A nanobody against a Pseudomonas YecA family protein

The surface covered by this nanobody had two parts. One was a helical face near the amino terminus of the target, a YecA family protein from Pseudomonas, where acidic side chains lay beside an exposed phenylalanine. The other was a strand whose backbone was available for hydrogen bonding.

Target sequence: MSNPITDQELDELGELLFKYGNDDAILDVSELDGFVNALCSSPHLLLPSEWLPEVSGGKLPRFKSKAQAQRYTDLIIKFYNTVAIMLSEATDELNLFFEVRDTAQGEIVVLEEWCFGYMRGVRLGRWTELPAQLQKYLDAIALHGSEENFSVLDKMSLEEHQATVPLVVDAVHVLYLYQRQQRLG

Starting nanobody: EVQLVESGGGLVQAGGSLRLSCAASGFTNNNYIVYWYRQAPGKEREWVAAISGEGVAKYADSVKGRFTISRDNSKNTVYLQMNSLKPEDTAVYYCNVKQIKGGGYLYSYWGQGTQVTVSS

Co-folded model of the target and the binder:
């Protein structure tokens, strides 16, 4: 059953992630999107019981009510299913929830939270070594999503940062297709 | 058409207090999280505090117990009460709001910033 998450539900999800997240949790939709994209692209697909704890930072939140606990979980699962369907059915462009900053020079795409989430999913999914020609795709995401690259990012101009946006998008597509093929084969 | 305007910065002696304001316009309701960030010269912008539409507040460890974030929804304004200020708090302070918009993007809106200078 395909019930894509709506913009209103995404805003609600963002509020719930913030409200019920601890210091180790996924606290916004951009990081969540990166995380879920990586989970859907993992060598073995994890069950919700295996990845939901990572979203909440490894601890059960102190929910205000059973209804809030259910809504939190339901929206996260709905978000996951929306991403899983998008990746499986994508024929043109992926819908990735990057942060966009509205500046005097125009709209700027901000990749760090998204890519951080993706690399978090790569670690949880225990990705194995990729073929050499595919490693560059994971590296394109890791550039923005790994602390070891902060000094590299600090030296990049805005133009250089923005030029990596299409490389990250390409990487998501390529890595998903590769891993799906490996799982099916 | 979302606009954020910070105010309330200034020069203050160590141990003093300031109250920053973030006035928001262009929103149709109060269902958005307001973040405060700060950036000292030569340093990366760092998160300070945030408050949700319903008033849930969170703080960076460096400011817990000294700073209090609050919200007046009737004025569309978020306040950062900064007590026991230290020279290390010297920075430009920015407010930020993120909002989902059609097309599946998380739009990030920033104010122009307000300077806080804490003298020893």
């Amino acid at each position: 059953m395909s019930n894509p998450i709506t913009d209103q539900e995404l805003d609600e999800l963002g509020e719930l992630l913030f409200k019920y997240g601890n210091d180790d949790a996924i606290l916004d939709v951009s990081e969540l999107d990166g995380f879920v994209n990586a989970l859907c692209s993992s060598p073995h697909l994890l069950l919700p019981s295996e990845w939901l704890p990572e979203v909440s930072g490894g601890k059960l939140p102190r929910f205000k009510s059973k209804a809030q606990a259910q809504r939190y979980t339901d929206l996260i699962i709905k978000f996951y299913n929306t991403v899983a369907i998008m990746l499986s059915e994508a024929t043109d462009e992926l819908n990735l929830f990057f942060e966009v900053r509205d500046t005097a020079q125009g709209e700027i795409v901000v990749l760090e939270e998204w890519c951080f989430g993706y690399m978090r999913g790569v670690r949880l999914g225990r990705w194995t070594e990729l073929p050499a020609q595919l490693q560059k795709y994971l590296d394109a995401i890791a550039l923005h999503g790994s602390e070891e690259n902060f000094s590299v990012l600090d030296k990049m101009s805005l133009e250089e940062h923005q030029a990596t946006v299409p490389l990250v998008v390409d990487a998501v597509h390529v890595l998903y297709l590769y891993q799906r093929q490996q799982r099916l084969g | 058409e979302v606009q954020l305007v910070e105010s309330g910065g200034g020069l203050v002696q160590a141990g003093g207090s300031l109250r920053l304001s973030c006035a928001a316009s262009g929103f149709t309701n109060n269902n958005y999280i307001v973040y405060w960030y700060r950036q000292a010269p030569g340093k990366e912008r760092e998160w300070v505090a945030a408050i949700s539409g319903e008033g849930v507040a969170k703080y960076a460890d460096s400011v817990k117990g000294r700073f209090t974030i609050s919200r007046d929804n009737s004025k569309n304004t978020v306040y950062l009460q900064m007590n026991s200020l230290k020279p290390e708090d010297t920075a430009v302070y920015y407010c930020n709001v993120k909002q989902i918009k059609g097309g599946g993007y998380l739009y990030s809106y920033w104010g122009q910033g307000t300077q806080v200078t804490v003298s020893s």

Residues are numbered sequentially along each chain, not by an antibody scheme. CDR1 and CDR2 of the nanobody lay against the target's E15, F18 and K19, while CDR3 reached the target's D7, L10 and D11 and paired with the strand at F98 and V100. All structures and effects were computed, not measured, by scoring predicted interfaces against one another. Each mutant was made from the best design so far, called the reference, and its replacements were kept only if it outranked that design.

The first mutant carried E54G in CDR2, where the glutamate had packed on the target's K19 and formed a salt bridge with it. It was a poorer predicted binder. Glycine made only a backbone hydrogen bond to the target's E15, and the nanobody's I100 lost contact with the target's D11. Losing the charge pair and loosening the loop may both have contributed.

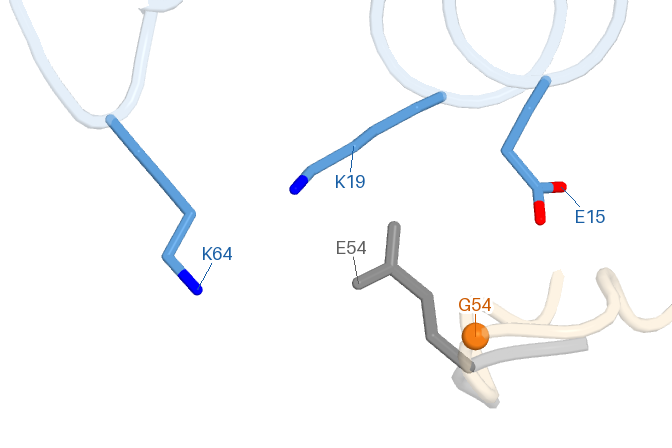
E54G beside target residues E15, K19 and K64, with the old side chain in gray, the new one in orange and the target's residues in blue. The close-ups each come from a single predicted structure, whose polar contacts are dashed; the discussion ignores those that don't recur across predictions.

Y105L replaced a CDR3 tyrosine that rested on the target's V100. The change was predicted to be tolerated, with no real gain, and was not kept. Leucine packed on the same valine, although the nanobody's I100 again lost the target's D11. This contact apparently did not require an aromatic ring.

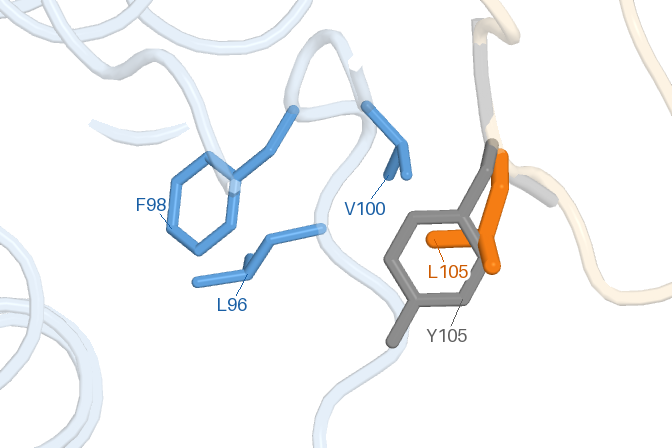
Y105L with target residues L96, F98 and V100.

I100R and Y105F were introduced together in CDR3. The isoleucine had packed on the target's D7, L10 and D11, with a backbone hydrogen bond to D11, and the tyrosine on the target's V100. This mutant was superior by the score and became the reference. Arginine formed salt bridges with both aspartates and hydrogen-bonded to the D7 backbone while still packing on L10, and phenylalanine reached the target's F98 as well as V100. The target's E15 also exchanged its CDR1 contacts for S52 and E54 in CDR2. A positive charge suits an acidic patch, but this mutant alone could not apportion the credit.

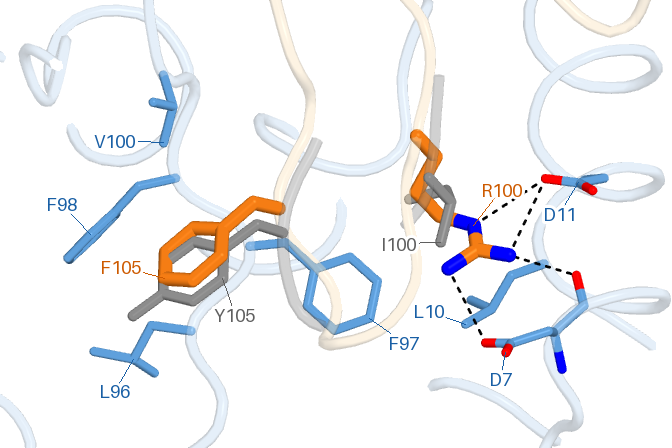
I100R and Y105F with target residues D7, L10, D11, F98 and V100.

In CDR1, N31R altered an asparagine that only grazed the target's D11. The mutant proved inferior by the score. The arginine merely brushed the target's E15 and formed no salt bridge, while the nanobody's S52 and E54 lost contacts with E15 and its F105 left the target's F98. Nearby acids were evidently not enough to make a positive charge useful.

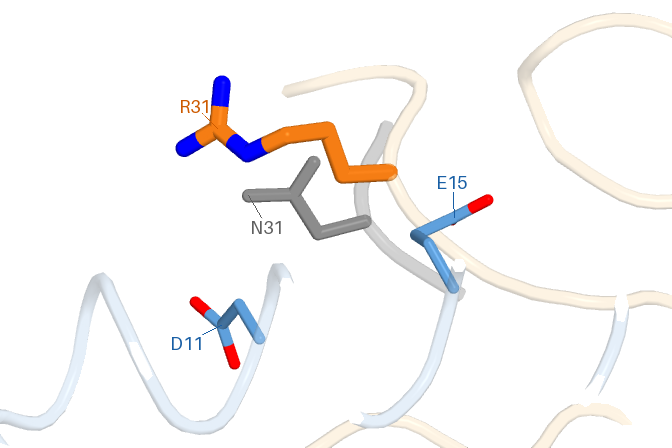
N31R with target residues D11 and E15.

The next mutant combined V56T with Y107S. The valine had packed on the target's F18 and K19, and the tyrosine had lain on the target's V100 and E107, hydrogen-bonding to the latter. The pair was predicted to be severely damaging. Threonine kept only F18, and serine scarcely reached V100. Both sites lost packing, so either could have been responsible.

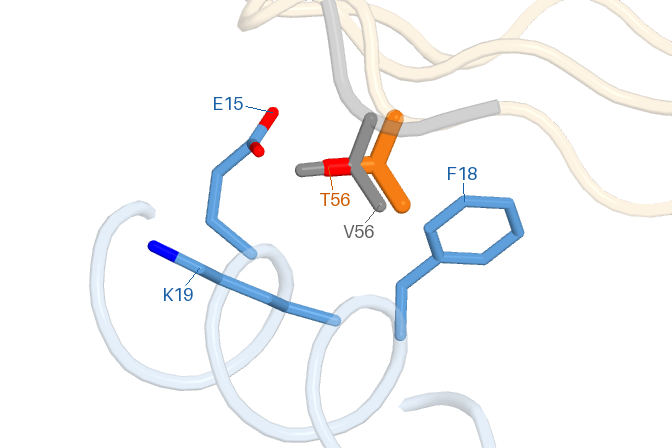
V56T, one of the two replacements, with target residues E15, F18 and K19.

G102P changed a CDR3 glycine that made only marginal contact with the target's D7. The result was a better predicted binder, which became the reference. Proline touched D7 just as lightly, so the contacts did not explain the gain. Its ring restricts the backbone and may have steadied the loop in its bound shape.

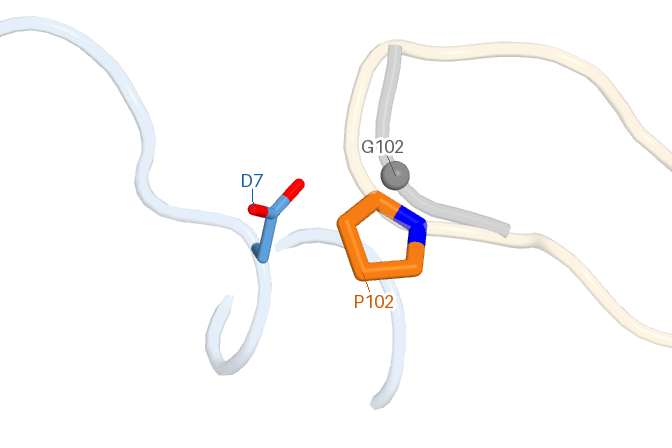
G102P with target residue D7.

R100I restored the original isoleucine in place of the arginine that bridged the target's D7 and D11. Predicted binding fell sharply. Isoleucine packed on the target's L10 and F97 but engaged neither aspartate, and contacts around E15 rearranged. Because this replacement was made alone, it showed that the arginine mattered in the model, probably through its charge pairs.

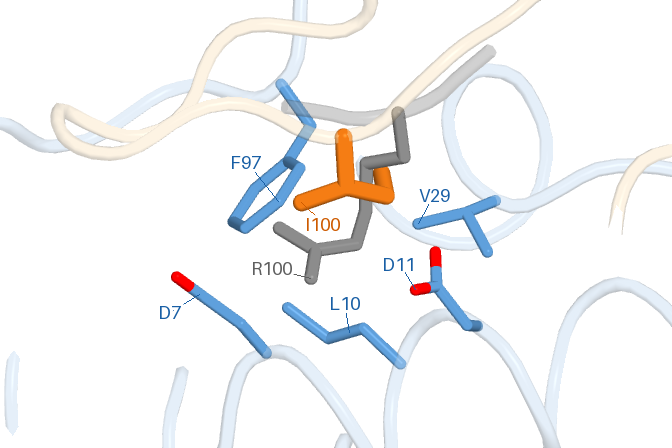
R100I with target residues D7, L10, D11 and F97.

S108F fell within the paired stretch of CDR3. The serine had hydrogen-bonded to the target's E99, packed on E99 and R101, and made backbone bonds with the target's V100 and D102. By the score, the mutant was inferior. Phenylalanine preserved the packing and backbone bonds but not the bond to E99, and new contacts at the nanobody's K98 and L106 did not compensate. The ring may have been too bulky here.

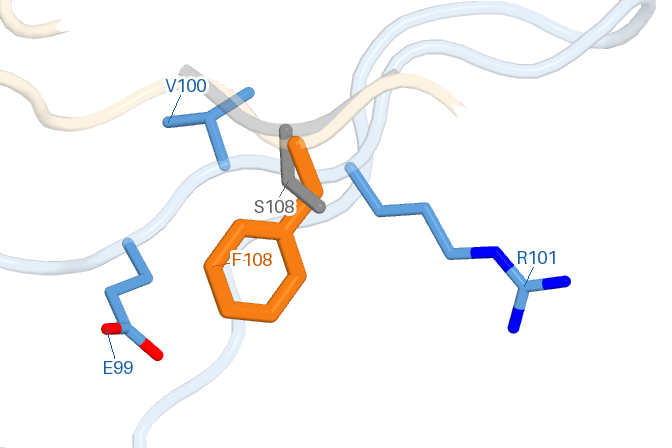
S108F with target residues E99, V100 and R101.

K58E reversed the charge of a CDR2 lysine that lay on the target's F18 and hydrogen-bonded to the backbone of F18 and G21. This was a far poorer predicted binder, and the model could not place it reliably on the target. No new contacts could be assigned. Lysine can donate hydrogen bonds to backbone carbonyls and glutamate cannot, so an anchor was probably lost.

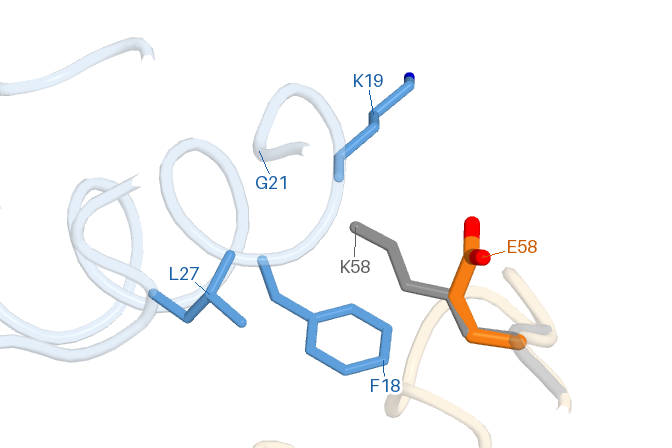
K58E, laid onto the earlier design's pose, with target residues F18, K19 and G21.

S52T and S108R were then tested together. The first serine had hydrogen-bonded to the target's E15 and packed on F18, and the second had bonded to the target's E99 and strand backbone. The combination was far inferior by the score and gave no trustworthy binding arrangement. Both replacements added bulk at close contacts, but their effects could not be separated.

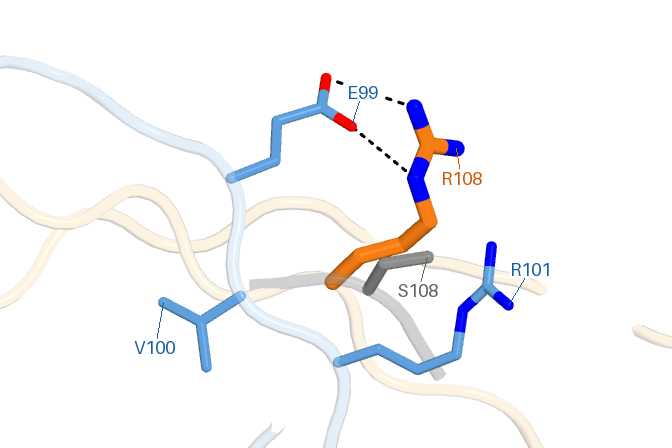
S108R, one of the two replacements, with target residues E99, V100 and R101.

S108Y put a tyrosine in place of the serine bonded to the target's E99. It was predicted to be damaging. The ring packed more widely, on the target's E99, V100, R101 and V110, yet its hydroxyl did not restore the bond to E99. Broader contact did not make a better fit.

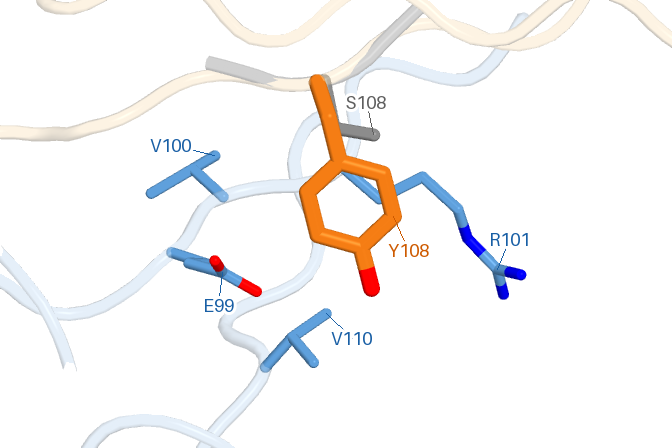
S108Y with target residues E99, V100, R101 and V110.

With S108H, the same serine, lying against the target's E99 and R101, became histidine. This mutant was a poorer predicted binder. Histidine kept the hydrogen bond to E99 and the backbone pairing, but no longer packed on R101. Loss of that hydrogen bond therefore could not explain all the results at this position, and a preference for a small side chain fitted them better.

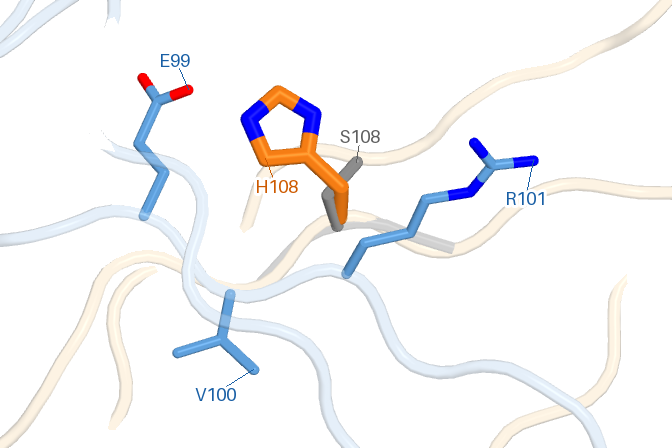
S108H with target residues E99, V100 and R101.

V56I added one carbon to the valine resting on the target's F18 and K19. The score placed it below the reference. Isoleucine touched the same two residues, so the contacts offered no explanation, although the space may have suited valine more closely.

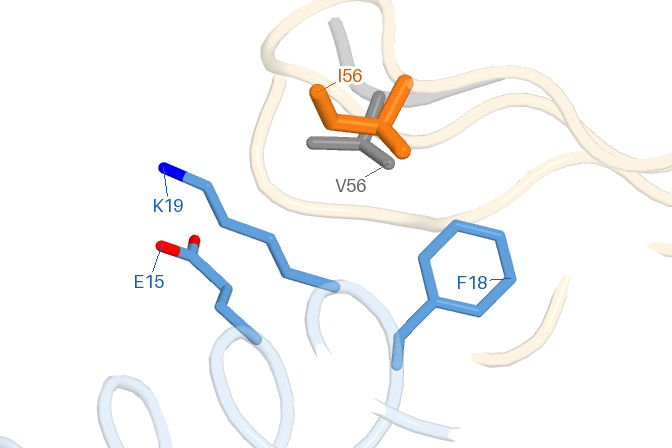
V56I with target residues E15, F18 and K19.

K58L was paired with L106H. The lysine had bonded to the target's backbone at F18 and G21, while the leucine had packed on the target's D28 and made backbone bonds with F98 and V100. Together they were predicted to be highly damaging, and the position of the nanobody became uncertain. Leucine, like glutamate, cannot supply the lysine's hydrogen bonds, but histidine beside the strand may also have contributed.

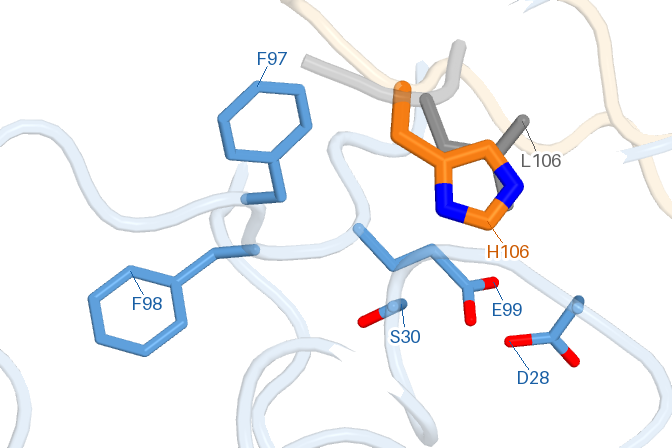
L106H, one of the two replacements, with target residues D28, S30, F97, F98 and E99.

S52H enlarged the CDR2 serine that bonded to the target's E15 and touched F18. The mutant was a much poorer predicted binder. Histidine packed on both residues but made no hydrogen bond, and the nanobody's E54 no longer packed on E15. The site seemed to require a compact hydrogen-bond donor.

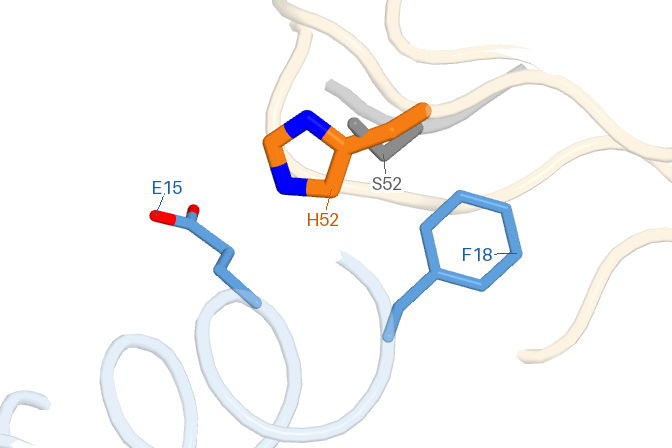
S52H with target residues E15 and F18.

R100N substituted a short, neutral amide for the arginine paired with the target's D7 and D11. It was inferior by the score, though less so than isoleucine had been. Asparagine bonded to the backbone of the target's L10 and packed on F97, but both salt bridges were gone. Polarity apparently could not replace reach and charge.

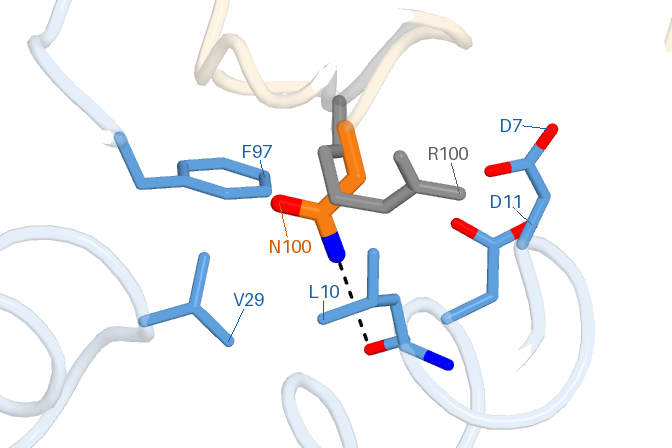
R100N with target residues D7, L10, D11 and F97.

I33F changed a CDR1 isoleucine that, in the reference, packed only on the target's F18. The replacement was predicted to be advantageous and was carried forward. Phenylalanine covered the target's E15 as well as F18, and the backbones of the nanobody's G53 and E54 gained hydrogen bonds to E15. The larger ring probably filled the space against the helix and helped seat CDR2.

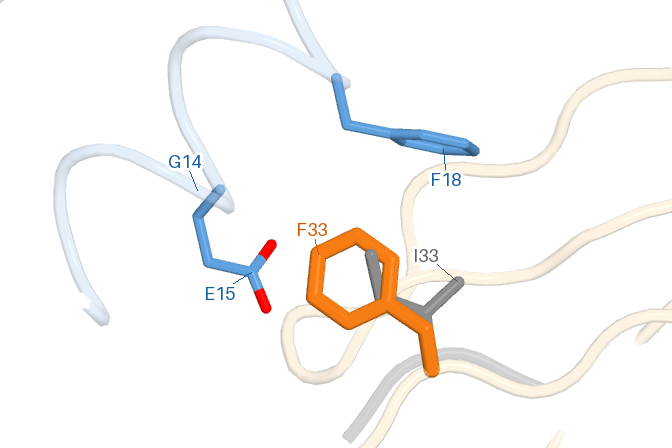
I33F with target residues G14, E15 and F18.

F33L was combined with Y109F. The phenylalanine had covered the target's E15 and F18, and the tyrosine had packed on the target's D102. This mutant was a poorer predicted binder. Leucine retained only F18 and the two CDR2 backbone bonds to E15 disappeared, whereas the new F109 still touched D102. The lost contacts pointed to position 33, although the missing tyrosine hydroxyl could not be excluded.

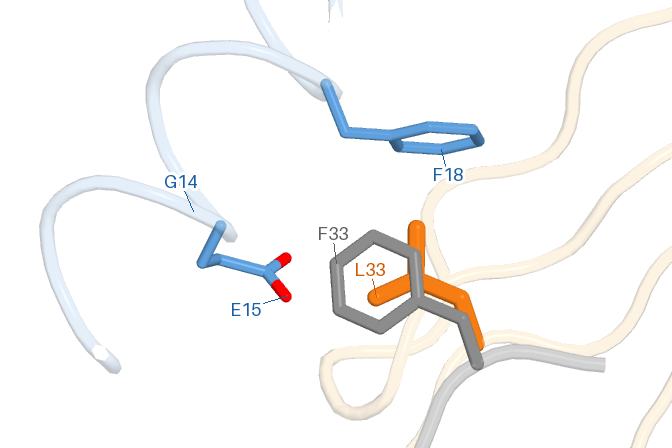
F33L, one of the two replacements, with target residues G14, E15 and F18.

The best design overall carried I33F, I100R, G102P and Y105F. It was a far better predicted binder than the starting nanobody, and its interface was modelled with confidence.

Final nanobody: EVQLVESGGGLVQAGGSLRLSCAASGFTNNNYFVYWYRQAPGKEREWVAAISGEGVAKYADSVKGRFTISRDNSKNTVYLQMNSLKPEDTAVYYCNVKQRKPGGFLYSYWGQGTQVTVSS

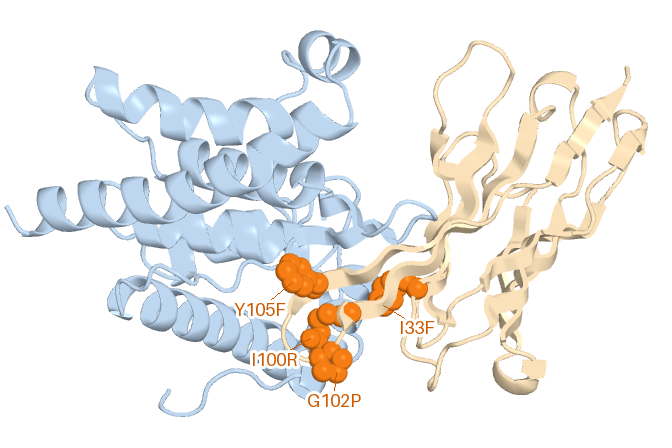
The final complex, with the target in pale blue, the nanobody in pale orange and the side chains that differ from the start as orange spheres.

The predictions favored a binder that engaged both the helix and the strand. At the helix, they favored a long, positive side chain at nanobody position 100 for the target's D7 and D11. Around the target's E15 and F18, they favored an aromatic ring at nanobody position 33, a small hydrogen-bond donor at 52, valine at 56 and a lysine at 58 able to reach the target's backbone. Along the strand, they favored backbone pairing through nanobody positions 106 and 108, with a small serine at 108, hydrophobic packing at 105 and probably tyrosine at 107. Proline at 102 helped despite making little contact. The changes to avoid were bulk at 52 or 108, loss of the positive side chain at 58 or 100, glycine at 54, and added charge at 31, where it found no partner.